The starting design is an 82-residue, three-helix minibinder that lays its middle helix against a thioredoxin domain-containing protein from Syntrophobacteraceae, with the other helices touching on either side.

Target sequence: MKKVRPLNVAGRKVGVVGLDELLEERGRELAQLPPEAARKEMLEALSRDNYIPAGVRDAYGEAFYRELLRFAGLPVPTDDQAEPTVVILGPGCAQCDNLERTVLEILNQEGLQAVVEHVRDPAAIGEMGIVAVPALMVGRRVLFAGRVPPKGQVRKLLLSALGPSGSHGDER

Starting binder sequence: MSPSERRLIRQMIKVLEKFLREGKVDDEDMFDVNSFLGEAVEFGVAEELFRTALERFLLFNSGKATKEEVREILRKLKKLLN

The two are predicted to dock like this:
């Protein structure tokens, strides 16, 4: 059964069916192609098991090609869209402002890189599927909603959601 | 079940309900479904149902599947929220 592999495409993490199998079967062949041809072949092959929206087709191809380069052991361009977003949701109250400060402090202390946003509009919060505030999200993952846990637990949740993707932390 | 898992299931339910009402999904809805599948793999919850939903959307667009198969997935997802 083909695996689903999480992949960052156009700033969003998506599931891609069959990428691992394609690389194992055709990766060496595909890596010998010019970049545009390799992207086209991968898009065509993976469209059998994936819905690739037209508006982000090129972004999917770029993501597939980066994975092909990793498979082949070739240099991979840095993905400047890979930085995760941490979202604080709730009206601009003291609890929400304090949570934002706590999040920024933890990100700095743990050496985690993320964009921090604060969504205050109740309609926007509801459209995101959040039913209780204050809430904290990383990407589409809700870390908590309705009640702010102690700082130590917030740190654990942020580490679980954001690390250990690199060599950050206390090791310098 | 965690808040993130419940939110994810609710969002997939909304897309399935939209599909059943309208008989189609747009590219933005499908980009969302792709994202939900990626998160479902990470959480290890409802992954099979989300994967089945994607497969049914692909088959439906090619004329090989029915709305009833999607309704069954929807019922199962709603049970997970109870």
């Amino acid at each position: 059964m083909k695996k689903v592999r999480p992949l960052n495409v156009a700033g969003r993490k998506v599931g891609v069916v069959g990428l691992d199998e394609l690389l194992e079967e055709r990766g060496r062949e595909l890596a010998q192609l010019p970049p545009e041809a390799a992207r086209k072949e991968m898009l065509e092959a993976l469209s059998r098991d994936n819905y690739i929206p037209a508006g982000v087709r090129d972004a999917y191809g770029e993501a597939f090609y980066r994975e092909l380069l990793r498979f082949a052991g070739l240099p991979v361009p840095t993905d400047d869209q890979a930085e995760p977003t941490v979202v604080i949701l709730g009206p601009g109250c003291a609890q929400c402002d304090n949570l934002e400060r706590t999040v920024l402090e933890i990100l700095n202390q743990e050496g985690l890189q993320a964009v921090v946003e604060h969504v205050r509009d109740p309609a926007a919060i509801g459209e995101m599927g959040i039913v209780a505030v204050p809430a904290l999200m990383v990407g589409r993952r809700v870390l908590f909603a309705g009640r702010v846990p102690p700082k130590g637990q917030v740190r654990k949740l942020l580490l679980s959601a954001l690390g250990p993707s690199g060599s950050h932390g206390d090791e310098r | 079940m965690s808040p993130s898992e419940r939110r994810l299931i609710r969002q997939m339910i909304k897309v399935l309900e939209k599909f059943l009402r309208e008989g189609k999904v747009d590219d933005e809805d499908m980009f969302d479904v792709n994202s939900f599948l990626g998160e479902a793999v990470e959480f290890g919850v409802a992954e099979e149902l989300f994967r089945t939903a994607l497969e049914r959307f692909l088959l439906f667009n090619s004329g090989k599947a029915t709305k009833e198969e999607v309704r069954e997935i929807l019922r199962k997802l709603k049970k997970l929220l109870n």

All structures and binding outcomes here come from computation, and none has been measured.

On helix 2, binder F31 lies among target R12, V14, P53, V56 and Y60, while binder N34 and S35 hydrogen-bond to the backbone of a target strand. Helix 1 reaches target M128, G129 and R140 to V142. Helix 3 meets the target's N-terminus and its D49 to Y51 stretch. Each candidate is compared with the parent sequence, the leading design at that point. Mutations always refer to the binder.

Problem: Does N34Y favour binding or disfavour it?

Solution: It strongly disfavours predicted binding. The asparagine fits against target V14 and hydrogen-bonds to target Y60 and the Y51 backbone. Tyrosine keeps the backbone pairing with target G15 but trades the rest for contacts with target D49 to Y51. The ring is probably too large for a site suited to a compact amide.

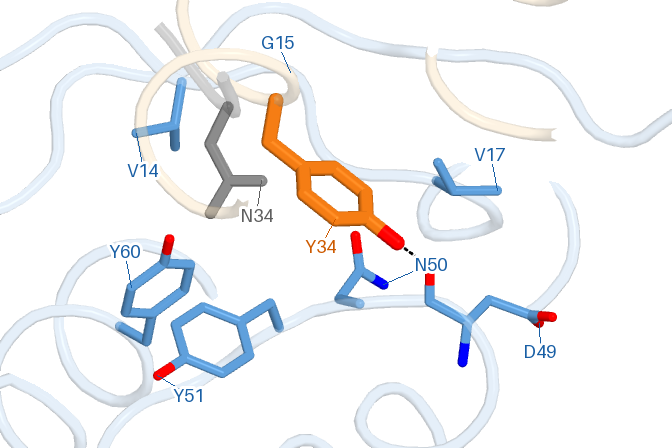
N34Y near target V14, G15, Y51 and Y60, with the old side chain gray, the new one orange and target residues blue. The close-ups each come from a single predicted structure, whose polar contacts are dashed; the text counts only contacts that most of the models share.

Problem: How is the thermodynamic favourability of binding affected by S4P?

Solution: It is about unchanged in the model. This helix 1 serine touches target R141 and hydrogen-bonds to the V142 backbone, whereas proline makes no lasting contact. Those interactions appear dispensable, and the parent sequence stays.

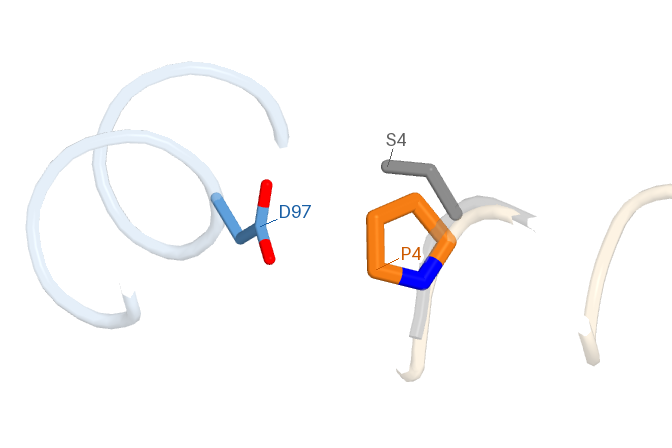
S4P near target D97, with the old binder overlaid on the new pose.

Problem: Does F43L make this a weaker or a stronger binder?

Solution: It is predicted to be roughly equivalent. The helix 2 phenylalanine rests against target R141, and leucine gives up that contact at little apparent cost. F43 stays in the parent sequence.

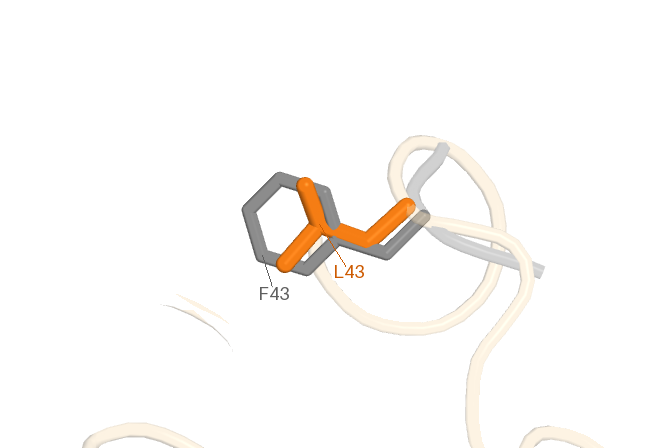
F43L overlaid on the new pose, with no target residue close enough to show.

Problem: Does binding get worse or better with D27E and E39P?

Solution: Much worse, the model predicts. On helix 2, D27 hydrogen-bonds to target Y51 and the A54 backbone, and the longer glutamate loses both bonds. Proline at 39 touches target K13 instead of R140, and the binder shifts. Proline may also strain the helix, so either mutation could be responsible.

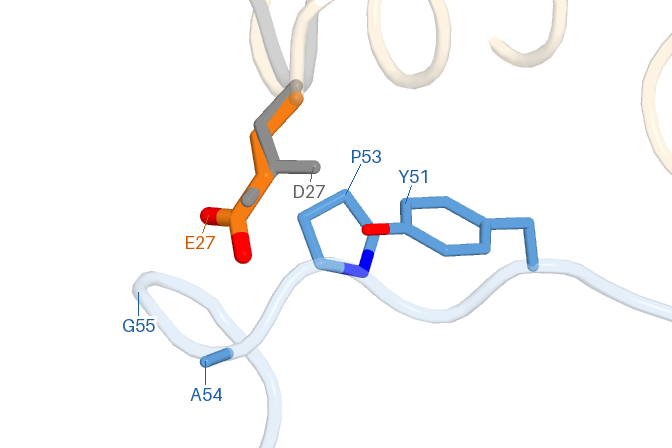
D27E beside target Y51, P53 and A54, with the old binder overlaid on the new pose.

Problem: Should D27L and F43D go into an affinity-maturation round?

Solution: No, predicted binding falls sharply. The model cannot place this candidate reliably, so its contacts are unknown. Leucine cannot make the side-chain hydrogen bonds of D27, and aspartate puts a charge where a ring met target R141, but their effects cannot be separated.

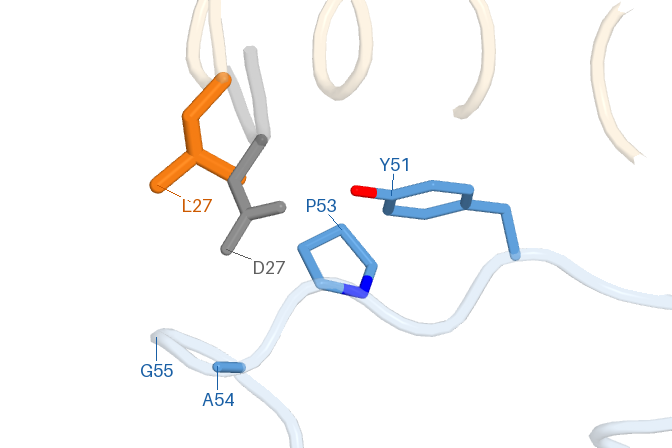
D27L laid onto the earlier pose, beside target Y51, P53 and A54.

Problem: Does L58M favour binding or disfavour it?

Solution: It favours predicted binding. From helix 3, both leucine and methionine lie against target D49, N50 and Y51. The pose shifts, and binder E42 gains a contact with target P6. The flexible, unbranched methionine may let the helices settle more comfortably. L58M joins the parent sequence.

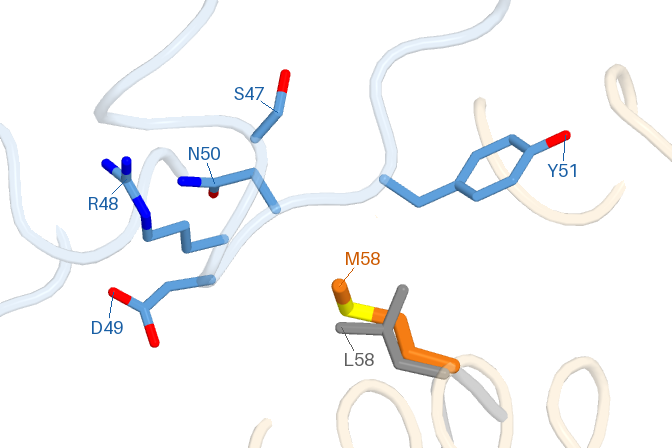
L58M against target D49, N50 and Y51, with the old binder overlaid on the new pose.

Problem: How is the favourability of binding affected by S35K?

Solution: It drops steeply in the model. Serine hydrogen-bonds to the backbone of target K13, while lysine only grazes target R12 to G15. A long, positive side chain probably suits neither the close approach to this strand nor the positive charges on it.

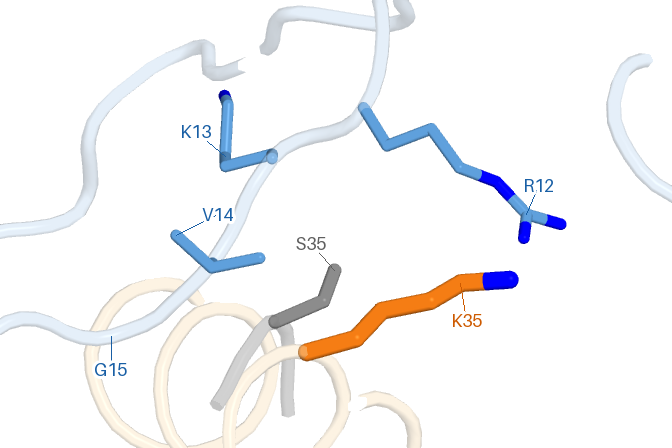
S35K beside target R12, K13, V14 and G15.

Problem: Does L54E make this a weaker or a stronger binder?

Solution: Weaker, by prediction. The helix 3 leucine only brushes target V17 and D49. Glutamate is similarly loose against target D49 to Y51, and the pose shifts. These contacts explain little, though replacing an aliphatic side chain with an acid near target D49 may be unfavourable.

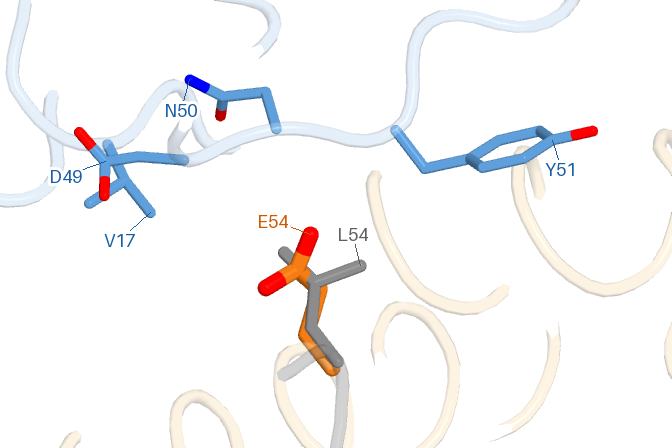
L54E near target V17, D49, N50 and Y51, with the old binder overlaid on the new pose.

Problem: Does binding get worse or better with D27S and R51F?

Solution: The prediction is far worse. Serine at 27 loses the hydrogen bond to target Y51 and hardly reaches P53. On helix 3, phenylalanine gives up the arginine's contact with target M1 and its hydrogen bond to the K2 backbone. The binder shifts, and either loss could account for the drop.

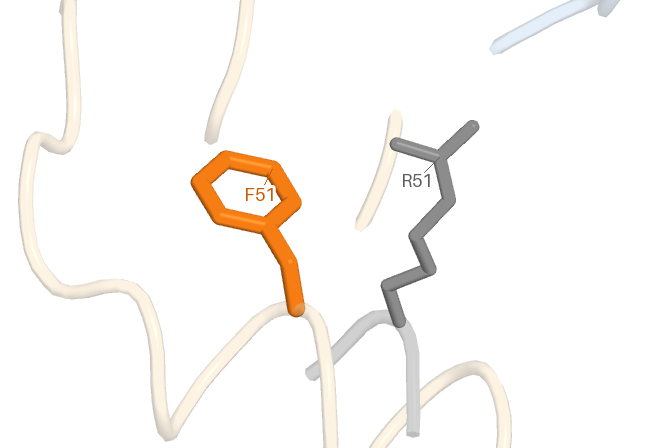
R51F overlaid on the new pose, with no target residue close enough to show.

Problem: Should P3Y and N61I go into an affinity-maturation round?

Solution: Yes, together they improve predicted binding. Neither original residue holds a steady contact. On helix 1, Y3 now hydrogen-bonds to the target V131 backbone and lies against V131, V142 and A145. On helix 3, I61 meets target Y51. The pose shifts, and binder S4 and R7 gain hydrogen bonds to the target backbone. Both mutations cover nonpolar surface, so either could help, and both enter the parent sequence.

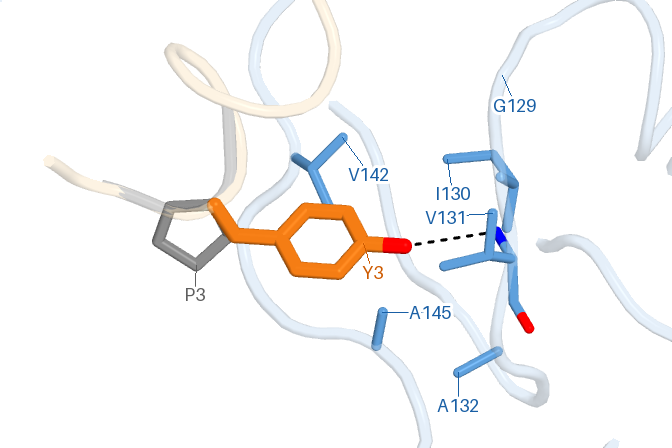
P3Y near target V131, V142 and A145, with the old binder overlaid on the new pose.

Problem: Do N34Q and V41S favour binding or disfavour it?

Solution: They heavily disfavour it in the model. Glutamine keeps the backbone bonds to target G15 and Y51 but loses the hydrogen bond to Y60. Further along helix 2, serine keeps the valine's contact with target V4 but loses P6. As with N34Y, a larger residue at 34 may fit poorly, though V41S could share the blame.

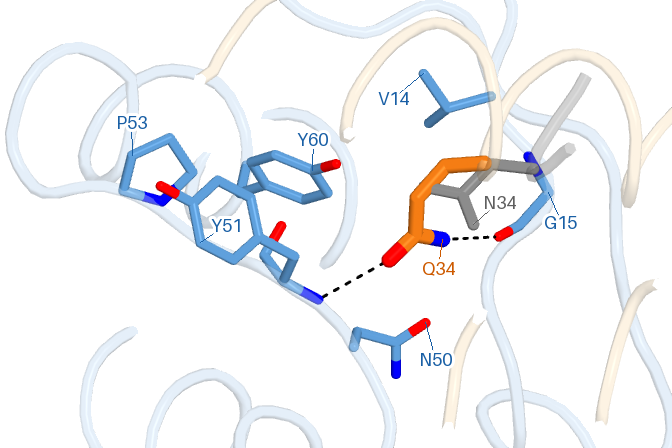
N34Q among target V14, G15, N50, Y51 and Y60.

Problem: How does F43L affect the favourability of binding in the current parent sequence?

Solution: It goes up, according to the model. Here the phenylalanine only skims target R141 and leucine has no steady contact, so the contacts do not explain the gain. The same mutation was neutral earlier, which suggests that its effect depends on the surrounding design. F43L is carried forward.

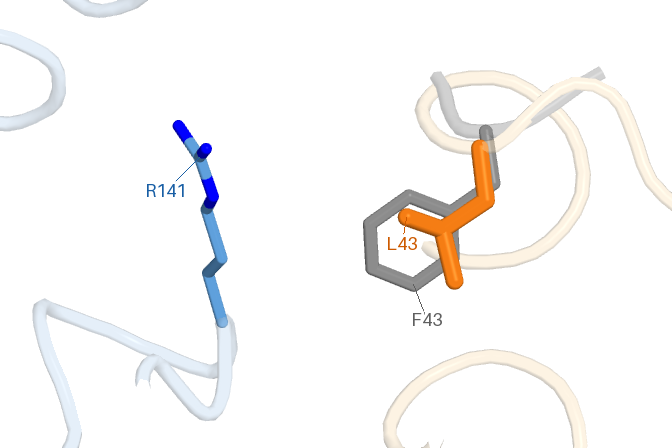
F43L near target R141.

Problem: Do S2N and R7K make this a weaker or a stronger binder?

Solution: The candidate is predicted to be about equivalent. R7 hydrogen-bonds to the backbones of target M128 and R140 and touches G129, I130, M137 and V142. Lysine keeps none of this, and binder Y3 loses contacts as the pose shifts. At the binder's N-terminus, N2 just grazes target D97, where serine had no stable partner. Removing the like-charge approach of R7 to target R140 may offset some of the loss. The parent sequence stays.

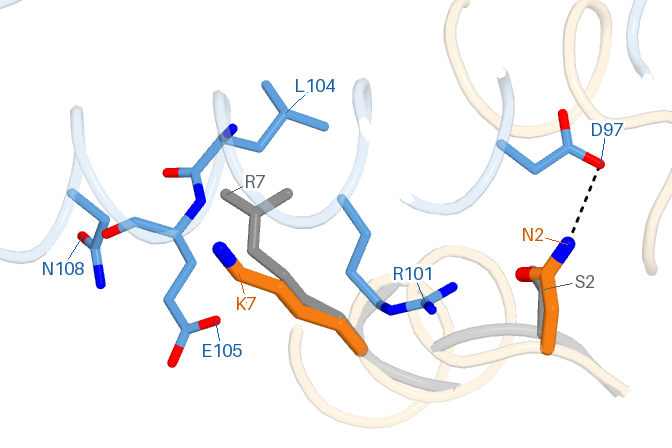
R7K and S2N with target D97, R101, L104, E105 and N108, the old binder overlaid on the new pose.

Problem: Does binding get worse or better with R10E and F31Y?

Solution: Far worse, in the prediction. Glutamate at 10 loses the arginine's contact with target V131, and other helix 1 contacts go too. Tyrosine at 31 keeps target R12 and P53 but loses V14, V56 and Y60. Its hydroxyl may not fit this largely nonpolar pocket, although F31Y is not tested alone.

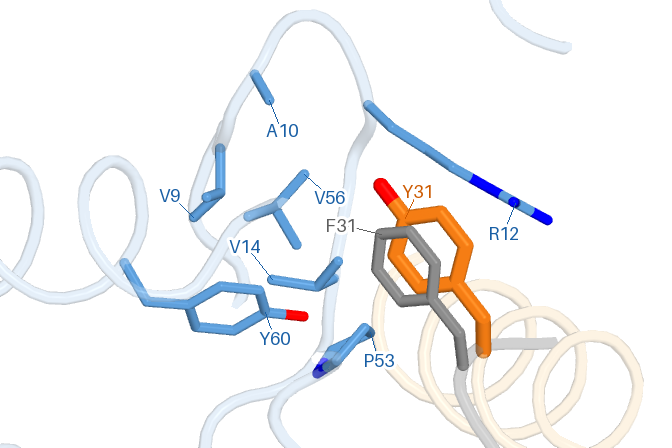
F31Y among target R12, V14, P53, V56 and Y60.

Problem: Should Q11L and E39D go into an affinity-maturation round?

Solution: No, they lower predicted binding. Leucine stays near target M128 and G129 but cannot make the helix 1 glutamine's hydrogen bond to the M128 backbone. Aspartate at 39 preserves the salt bridge with target R140. The lost hydrogen bond is a plausible cause, but the shorter acid may also matter.

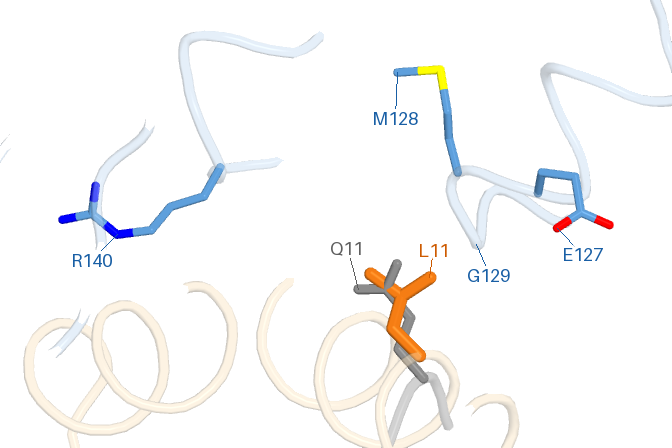
Q11L beside target E127, M128, G129 and R140.

Problem: Does Y3E favour binding or disfavour it?

Solution: Neither, as far as the model can tell. Glutamate still touches target V142 but loses the tyrosine's contacts with V131 and A145. The ring therefore seems optional, hinting that the earlier joint gain owed something to N61I or to losing the proline. Y3 stays.

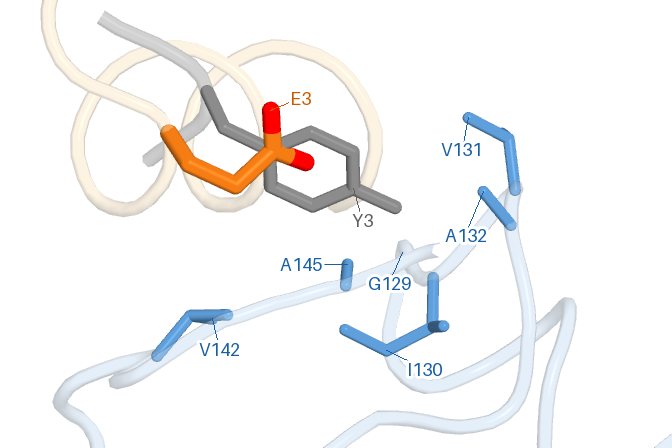
Y3E near target V131, V142 and A145.

Problem: How is the favourability of binding affected by L54Y?

Solution: It goes down in the model. Tyrosine makes fuller contact than leucine, meeting target V17 and N50 and hydrogen-bonding to the Y51 backbone. However, binder F31 loses target Y60 and binder R10 loses target V131. Since glutamate also fares worse here, a modest aliphatic residue may best preserve how the binder sits.

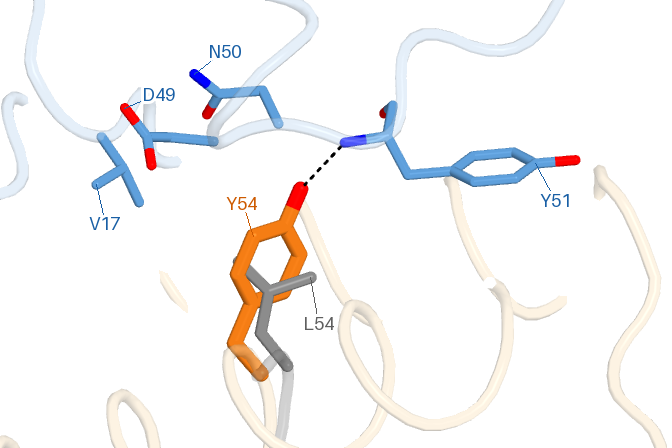
L54Y near target V17, D49, N50 and Y51.

The best design carries P3Y, F43L, L58M and N61I. It is predicted to bind far better than the starting design, with a confidently modelled interface.

Final binder sequence: MSYSERRLIRQMIKVLEKFLREGKVDDEDMFDVNSFLGEAVELGVAEELFRTALERFMLFISGKATKEEVREILRKLKKLLN

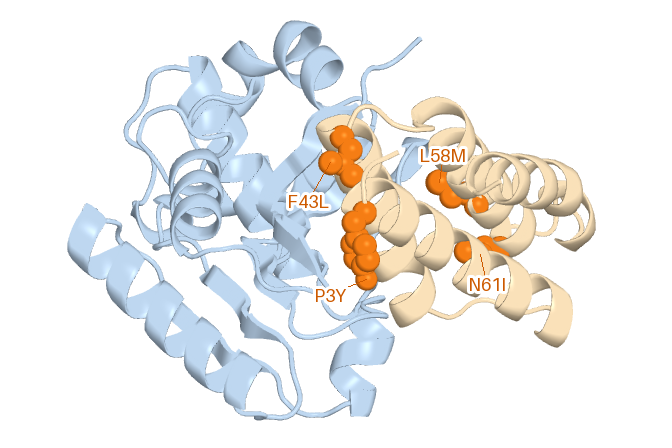
The final complex, with the target pale blue, the binder pale orange and the side chains that differ from the start as orange spheres.

The predictions favour a binder that keeps helix 2 snug against the target's R12 to G15 strand and Y51 loop. The clearest preferences are for small polar residues, asparagine at 34 and serine at 35, where the larger replacements all fare badly. Paired mutations give less certain support for phenylalanine at 31 in the nonpolar pocket, aspartate at 27 bonding to target Y51, glutamate at 39 facing target R140, and valine at 41 against target V4 and P6.

On helix 3, the model favours nonpolar side chains near target D49 to Y51: leucine at 54, methionine at 58 and probably isoleucine at 61. Binder R51 and Q11 are worth keeping, tentatively, for their hydrogen bonds to the target backbone. Leucine at 43 helps only in the later background, and binder positions 2, 3, 4 and 7 appear tolerant. The predictions argue against bulk at 34, a long positive residue at 35, an acid or a large ring at 54, and proline within helix 2.